# Fitting an antibody Fv to a spirochaete cell division protein

The site on this cell division protein from Spirochaetota is built mostly from β-strands, where acidic and basic side chains lie among nonpolar ones. A binder has to cover that mixed surface while giving the polar groups it buries something in exchange for the water they lose.

Target sequence: MSNYFIEDKDKINTVLETETELEGELFFKTSLKIKGKFRGTIRTQGLLYVEKDAEVEADIIAKDLVISGIVKGNVLTTNKIEIEATGKLYGDIKTYKLKIADGVFFDGNCEMLSQDELEKLIQTENLKPNP

Starting Fv: VH: QVQLVQSGAEVKKPGASVKVSCKASGYTFTFYSMSWVRQAPGQGLEWMGVINILLDIKYAQKLQGRVTMTTDTSTSTAYMELRSLRSDDTAVYYCARGTAYIMDVWGQGTTVTVSS VL: DIQMTQSPSSLSASVGDRVTITCRASEDIYDFLSWYQQKPGKAPKLLIYAADKLQTGVPSRFSGSGSGTDFTLTISSLQPEDFATYYCQQYYRGYTFGQGTKLEIK

Backbone model:
Amino acid sequence: MSNYFIEDKDKINTVLETETELEGELFFKTSLKIKGKFRGTIRTQGLLYVEKDAEVEADIIAKDLVISGIVKGNVLTTNKIEIEATGKLYGDIKTYKLKIADGVFFDGNCEMLSQDELEKLIQTENLKPNP
Amino acid sequence: QVQLVQSGAEVKKPGASVKVSCKASGYTFTFYSMSWVRQAPGQGLEWMGVINILLDIKYAQKLQGRVTMTTDTSTSTAYMELRSLRSDDTAVYYCARGTAYIMDVWGQGTTVTVSS
Amino acid sequence: DIQMTQSPSSLSASVGDRVTITCRASEDIYDFLSWYQQKPGKAPKLLIYAADKLQTGVPSRFSGSGSGTDFTLTISSLQPEDFATYYCQQYYRGYTFGQGTKLEIK
Repeated sequence: MSNYFIEDKDKINTVLETETELEGELFFKTSLKIKGKFRGTIRTQGLLYVEKDAEVEADIIAKDLVISGIVKGNVLTTNKIEIEATGKLYGDIKTYKLKIADGVFFDGNCEMLSQDELEKLIQTENLKPNP
Repeated sequence: QVQLVQSGAEVKKPGASVKVSCKASGYTFTFYSMSWVRQAPGQGLEWMGVINILLDIKYAQKLQGRVTMTTDTSTSTAYMELRSLRSDDTAVYYCARGTAYIMDVWGQGTTVTVSS
Repeated sequence: DIQMTQSPSSLSASVGDRVTITCRASEDIYDFLSWYQQKPGKAPKLLIYAADKLQTGVPSRFSGSGSGTDFTLTISSLQPEDFATYYCQQYYRGYTFGQGTKLEIK
């Protein structure tokens, strides 16, 4: 399954290579692969792929997320998240579809929502969580 | 550049409530979490809670039921309200922006004094 | 309930000295540890995150090391502006601060 996303070159438009270390806010309309280190926030309308040796310390909003490396942060995907055997996720998930391989480390809570609910969360600018 | 500016000092009586504001500038407000941390006089730092970018809220167990954290994205402002104040709630209250629970930018602090 | 214990509680040193402050977690927190500097009347300032990663804008004389339960902050050559209180913080679960280490001029 990870090979499907990797071998579909037409779906990955930007690659942050192994030696890249970045800090900041990333917004992409298309798909992104991270092989290096990133700290900050990531929002994409496409696929984010975190490779096996990548270290991402970020909160993430994406359409699809594939984790083979390390992610520390909270994640919302509007379609699916897939955590592959080498993947580690420390943080909470909101998603429509979750796939976890054997050998995965996941430490956090997962909330499964409809795609409409997820889209509303992304579009809400004045949401005030008042528990 | 990146800045958090908090509301001014407050003096309150036991049993009252206080609401501290934290206005953010220099960054995309909805891309970061907001934590609140307090520090009693002569004491260390105490984490109070966080609103993450998914708008989930986590409160320190000690404060559960007495604290409410909110945001207003139209003004890039976070709020922390603490109810049923006691004298041991006297502290400096800080807001702090972060990602993945790392607090990289802090407000200047708001002194709240609870006395009879 | 992860407890963080700093050592020493206070420390006197001279400009130019190498200073080491330690922090011990009551259970494994992997590398989920930050160090903060706080000067009197000021907000804390992030120095180190993920145990050993230097925050942008922090002088290279600051370094962090450790993993698991034992962590160290080192200042390689103390400067006058480094006299402050230093806090470690775990952010693996429960977001616990250490009690602080006050670094004073000798």

All structures and binding outcomes here are predictions from modelled interfaces, and none is measured. H: and L: mark heavy- and light-chain residues, numbered sequentially along each chain; unprefixed residues belong to the target. Each mutant is compared with the parent sequence, the best design up to that point.

## L:Y91R

L:Tyr91, in CDR-L3, forms a hydrogen bond with Glu57. Changing it to arginine is predicted to leave the stability of the complex about the same, and the parent sequence stays. Despite its opposite charge, the arginine forms no lasting contact with Glu57 or any other target residue. The original hydrogen bond seems dispensable.

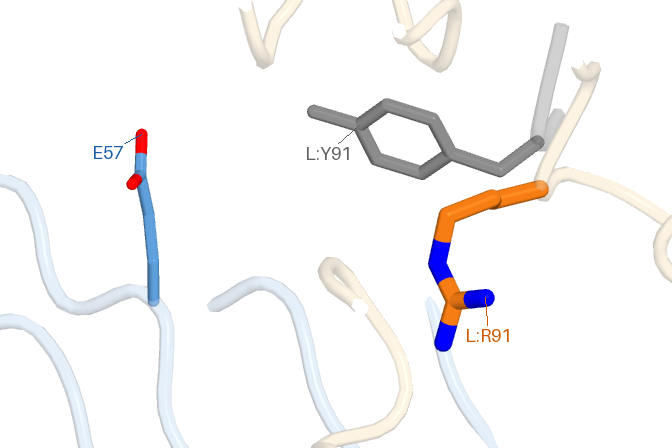
L:Y91R beside Glu57, with the old side chain gray, the new one orange and target residues blue. These views use one predicted model apiece and draw its polar contacts as dashes; some don't hold up in repeat predictions, and the text doesn't count them.

## H:T99S

H:Thr99, in CDR-H3, rests against Gly40. Serine makes no appreciable difference to predicted stability and is not carried forward. It keeps the Gly40 contact, suggesting that the threonine methyl group adds little.

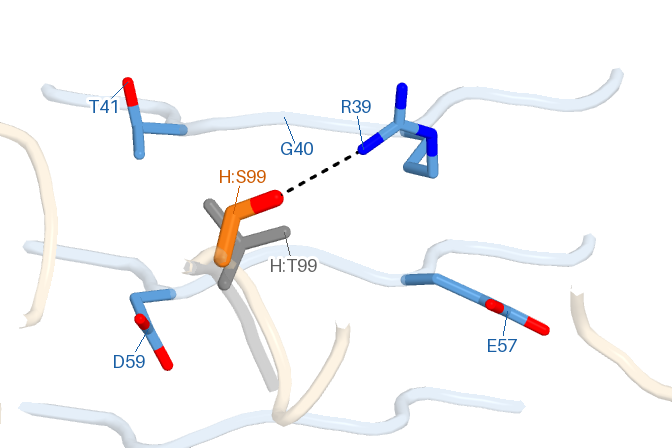
H:T99S with Arg39, Gly40, Thr41, Glu57 and Asp59.

## H:Y27H

H:Tyr27, in CDR-H1, only grazes Glu25. With histidine here the complex is predicted to be about as stable as before, so tyrosine stays. The new ring is just as marginal, and the position probably contributes little directly.

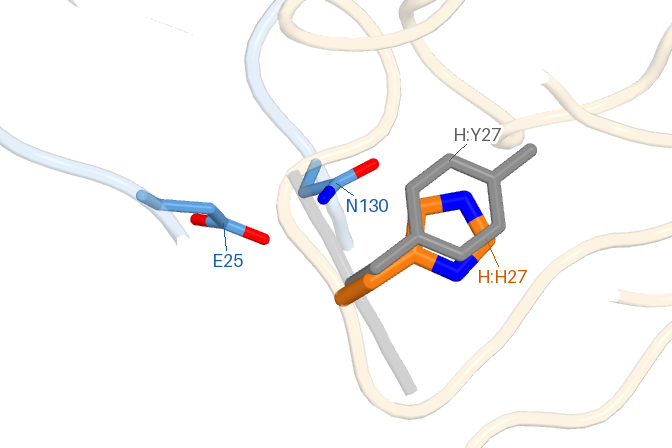
H:Y27H with Glu25 and Asn130.

## H:L55F and L:F32I

H:Leu55, in CDR-H2, has no persistent contact with the target, while L:Phe32, in CDR-L1, lies against Lys72 and Tyr90. Together the replacements are predicted to stabilize the complex, and this mutant becomes the parent sequence.

H:Phe55 covers Asn74, Val75 and Leu76, a patch previously held by H:Leu54. That leucine now meets Ile61 and Leu127 and gains a backbone hydrogen bond to Lys94. L:Ile32 keeps both of its predecessor's partners. Burial of more nonpolar surface by CDR-H2 is a plausible cause, though the pair does not isolate it.

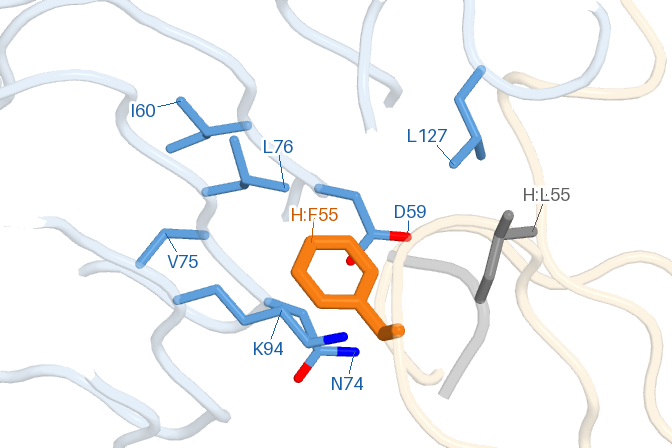
H:L55F with Asn74, Val75, Leu76, Lys94 and Leu127.

## L:Y30L and L:I32W

In CDR-L1, L:Tyr30 touches Tyr90 and Phe105, and L:Ile32 touches Lys72 and Tyr90. This mutant is predicted to destabilize the complex and is set aside. The leucine reaches only Tyr90, the tryptophan finds no new partner, and L:Tyr92 loses its packing against Asp107. The bulky indole may disturb its neighbours, but either replacement could be responsible.

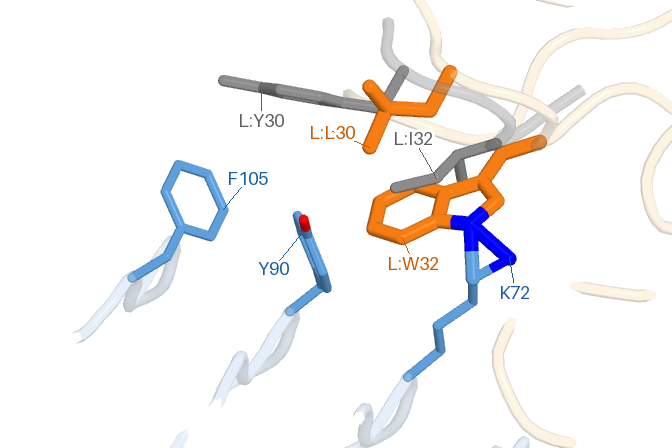
L:Y30L and L:I32W with Lys72, Tyr90 and Phe105.

## H:L54D and L:R93M

H:Leu54 sits against Ile61 and Leu127, with its backbone bonded to Lys94. L:Arg93, in CDR-L3, forms a salt bridge with Asp107. The pair is predicted to destabilize the complex greatly, and the parent sequence stands.

H:Asp54 makes a salt bridge with Lys94 but gives up the nonpolar contacts, and H:Phe55 leaves its patch. L:Met93 scarcely reaches Asp107. A carboxylate probably suits the greasy surroundings of H:54 poorly, although the lost light-chain salt bridge may share the cost.

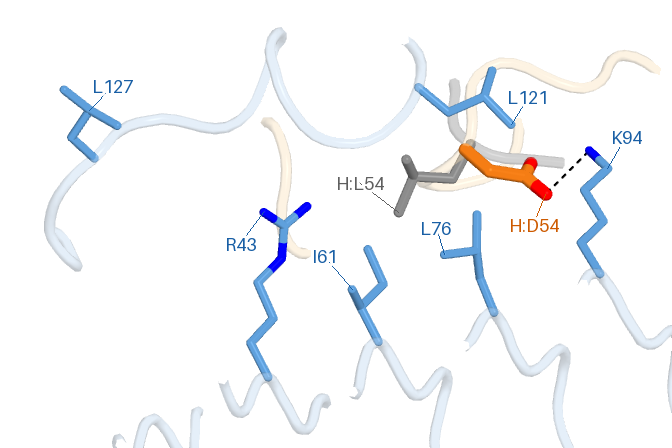
H:L54D with Ile61, Leu76, Lys94, Leu121 and Leu127.

## H:Y101E and L:Y30V

H:Tyr101, in CDR-H3, leans on Asn74 and forms a hydrogen bond with it, while L:Tyr30 spans Tyr90 and Phe105. Predicted stability hardly moves with these replacements, and neither is kept. The glutamate only brushes Asn74, and the valine retains Tyr90 alone. Unless the effects offset each other, neither the Asn74 hydrogen bond nor the Phe105 contact is worth much.

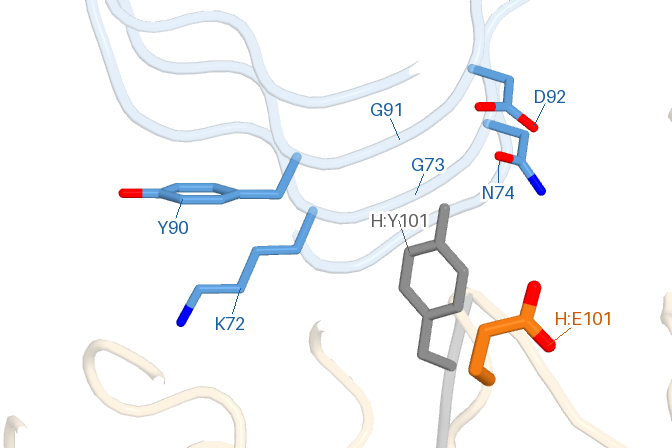
H:Y101E with Lys72, Gly73, Asn74, Tyr90, Gly91 and Asp92.

## H:L54Y

H:Leu54 contacts Ile61 and Leu127 through its side chain and Lys94 through its backbone. Tyrosine is predicted to stabilize the complex and enters the parent sequence.

The ring keeps Ile61 and reaches Leu121 and Ile122 on a helix near the target's C-terminus, with the backbone bond intact. H:Phe31 also gains contact with Leu127 and a backbone hydrogen bond to Arg43. The longer side chain likely helps by bridging nonpolar groups on strand and helix.

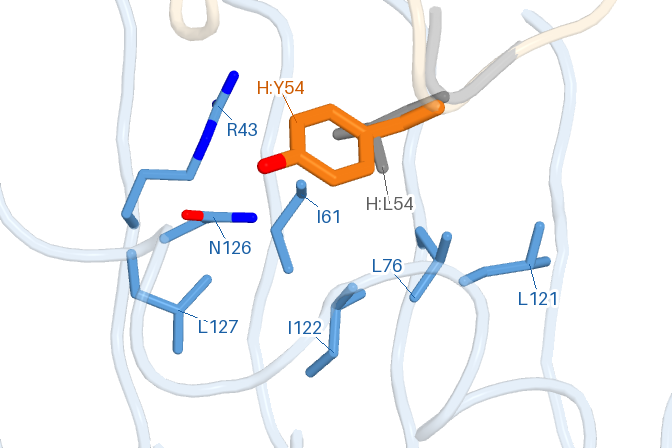
H:L54Y with Arg43, Ile61, Leu76, Leu121, Ile122 and Leu127.

## H:F55N and H:K58H

H:Phe55 covers Asn74, Val75 and Leu76, and H:Lys58, also in CDR-H2, forms a salt bridge with Asp92. A large destabilization of the complex is predicted, so both replacements are dropped.

Neither new residue holds on to the target, and H:Tyr54 loses Ile122 and its bond to Lys94. Asparagine offers little nonpolar surface, and histidine is shorter than lysine and mostly uncharged. The loop probably loses two supports at once, in unknown proportions.

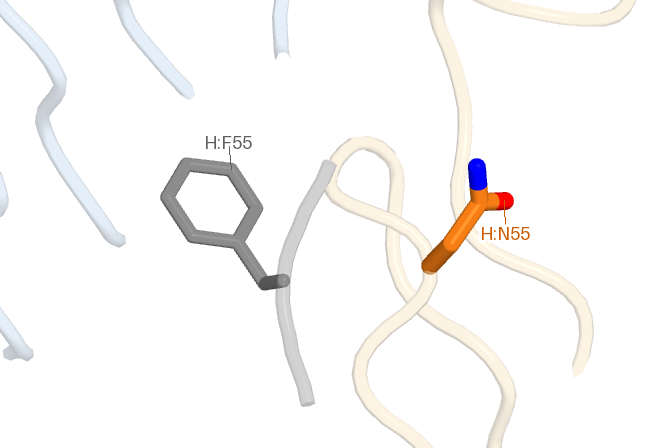
H:F55N, with the old binder laid onto the new pose and no target residue near enough to draw.

## L:D31I and L:A50K

L:Asp31, in CDR-L1, pairs with Lys72, while L:Ala50, in CDR-L2, is at the fringe of Glu57 and Lys72. The replacements are predicted to destabilize the complex and go no further.

The isoleucine finds no stable partner. L:Lys50 lies against Glu57 and forms a salt bridge with Glu55, but L:Lys53 loses its own bridge to that glutamate. The likely balance is one ion pair lost and another merely handed over.

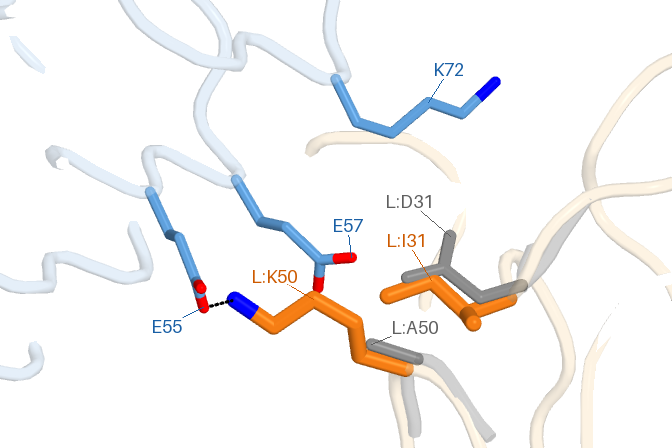
L:D31I and L:A50K with Glu55, Glu57 and Lys72.

## L:Q55V

L:Gln55, in CDR-L2, makes a hydrogen bond with Arg39. Valine is predicted neither to stabilize nor to destabilize the complex appreciably, and glutamine stays. The shorter side chain loses touch with the target, while H:Thr99 gains a hydrogen bond to the Gly40 backbone. The Arg39 bond may be worth little, or small adjustments may compensate.

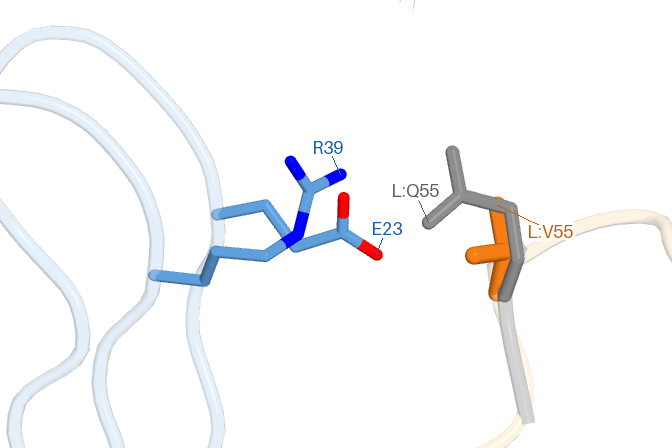
L:Q55V with Glu23 and Arg39.

## H:T30R

H:Thr30, in CDR-H1, bonds to Arg43 through its backbone. The arginine mutant comes out about level in predicted stability and is not adopted. H:Arg30 lies along Asn126 and forms hydrogen bonds with the backbones of Asn126 and Lys128. These bonds near the target's C-terminus may barely repay the cost of ordering a long, hydrated side chain.

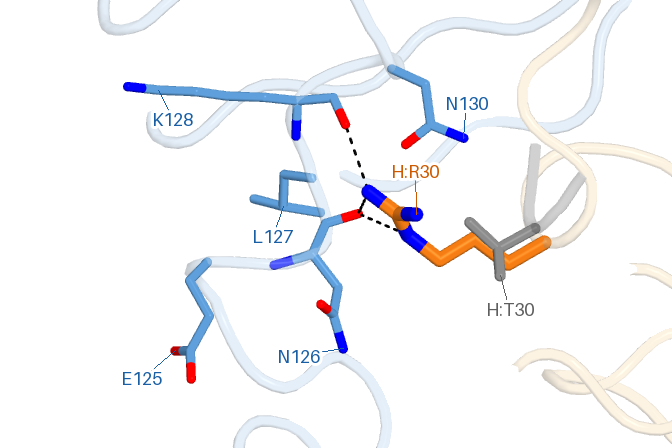
H:T30R with Glu125, Asn126, Leu127, Lys128 and Asn130.

## H:F31Q and H:Y54F

H:Phe31, in CDR-H1, touches Glu25, Thr41, Arg43 and the stretch from Leu127 to Pro129, and its backbone bonds to Arg43. H:Tyr54 contacts Ile61, Leu121, Ile122 and Lys94. This combination is predicted to destabilize the complex, leaving the parent sequence in place.

The glutamine makes just a hydrogen bond to Thr41. H:Phe54 keeps Ile61 but leaves the helix for Asn74, Val75 and Leu76, which H:Phe55 vacates. Reduced packing at H:31 and the rearranged CDR-H2 are both plausible causes.

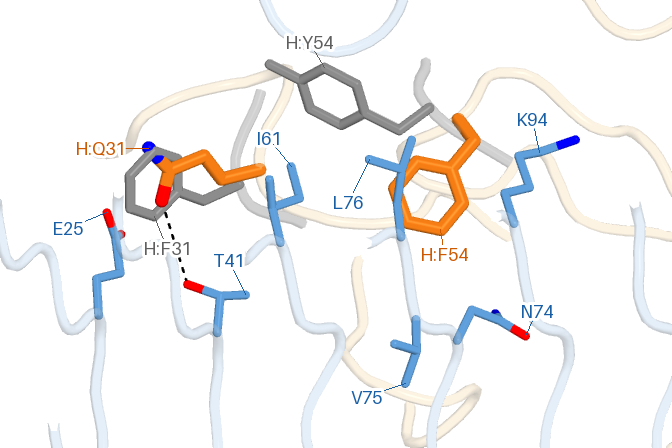
H:F31Q and H:Y54F with Glu25, Thr41, Ile61, Asn74, Val75, Leu76 and Lys94.

## H:F31L

H:Phe31 extends from Glu25, Thr41 and Arg43 to the target's C-terminal tail. With leucine, the predicted stability of the complex is essentially unchanged, so phenylalanine remains. Leucine keeps the three strand residues and adds Phe27 while releasing the tail, and H:Tyr54 gains a hydrogen bond to Arg43. Nonpolar cover of the strands seems sufficient here, without an aromatic ring.

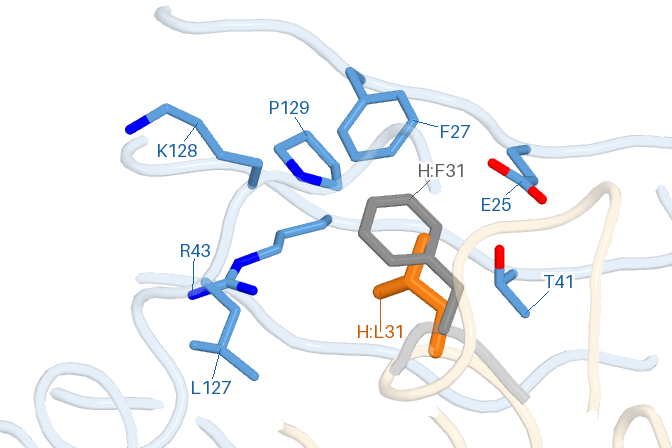
H:F31L with Glu25, Phe27, Thr41, Arg43 and Leu127 to Pro129.

## H:F55S

H:Phe55 lies across Asn74, Val75 and Leu76. Serine is predicted to destabilize the complex and is discarded. The binder shifts on the target, leaving the serine in glancing contact with Asn126, and the backbone bonds from H:Tyr54 to Lys94 and H:Phe31 to Arg43 disappear. This single replacement shows that H:55 matters in its own right, probably because the ring both covers the patch and steadies the pose.

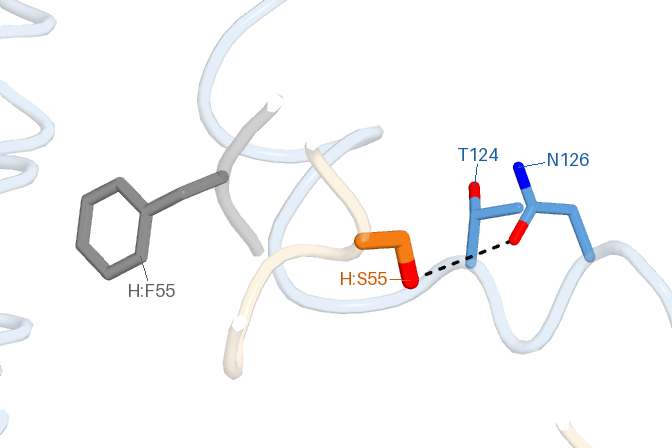
H:F55S with Thr124 and Asn126, the old binder laid onto the new pose.

## H:Y101F

H:Tyr101 touches Asn74 and shares a hydrogen bond with it. Removing its hydroxyl is predicted to stabilize the complex, and the mutant becomes the parent sequence.

H:Phe101 spreads over Lys72, Gly73, Asn74, Tyr90 and Gly91. Glycines leave flat, accessible backbone, and the ring can probably settle there once it has no hydroxyl to satisfy. This fits the earlier glutamate mutant, which gave up tyrosine's limited contact at no evident cost but gained no such packing.

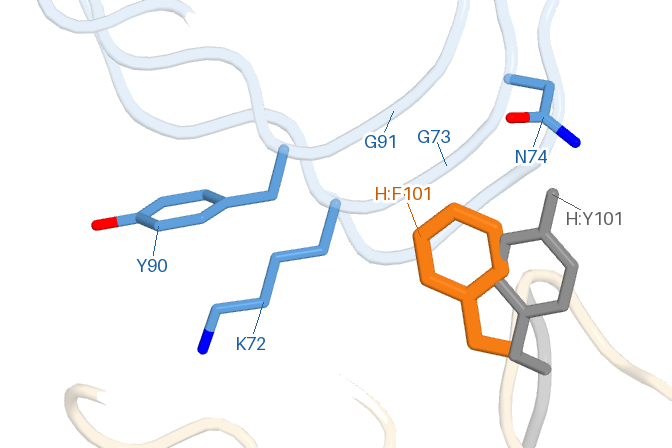
H:Y101F with Lys72, Gly73, Asn74, Tyr90 and Gly91.

## The resulting design

The best design carries H:L54Y, H:L55F, H:Y101F and L:F32I. It is predicted to form a far more stable complex than the starting Fv, and its interface is modelled with confidence.

Final Fv: VH: QVQLVQSGAEVKKPGASVKVSCKASGYTFTFYSMSWVRQAPGQGLEWMGVINIYFDIKYAQKLQGRVTMTTDTSTSTAYMELRSLRSDDTAVYYCARGTAFIMDVWGQGTTVTVSS VL: DIQMTQSPSSLSASVGDRVTITCRASEDIYDILSWYQQKPGKAPKLLIYAADKLQTGVPSRFSGSGSGTDFTLTISSLQPEDFATYYCQQYYRGYTFGQGTKLEIK

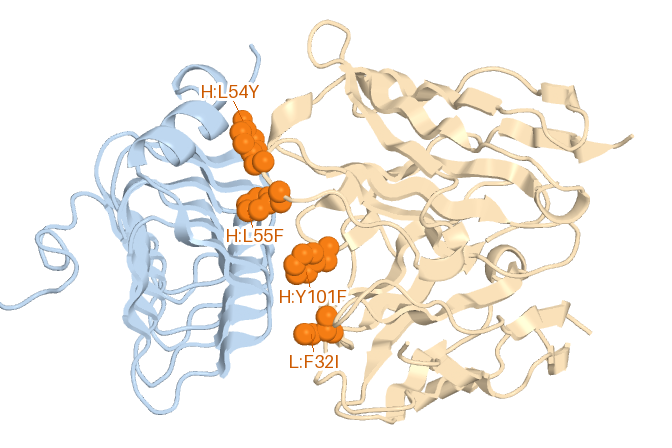
The whole final complex, with the target pale blue, the binder pale orange and side chains that differ from the start as orange spheres.

## What this target wants from a binder

The predictions favor three heavy-chain aromatics: tyrosine at H:54 joining Ile61 to Leu121 and Ile122, phenylalanine at H:55 over Asn74 to Leu76, and phenylalanine at H:101 on the surface around Gly73 and Gly91. At H:31, phenylalanine or leucine serves to cover Thr41 and its neighbours. L:Ile32 fits beside Tyr90, though its own contribution is never isolated.

The predictions also favor keeping the salt bridges from H:Lys58 to Asp92, L:Asp31 to Lys72 and L:Arg93 to Asp107. Each is lost only in a double mutant, so this evidence is weaker.

The clearest thing to avoid is a small polar residue at H:55. Aspartate at H:54, glutamine at H:31, phenylalanine at H:54, tryptophan at L:32 and a lysine at L:50 competing for Glu55 are suspect, each having appeared in a pair predicted to destabilize the complex. Adding or removing peripheral hydrogen bonds changes little, and the predicted gains accompany broader nonpolar packing.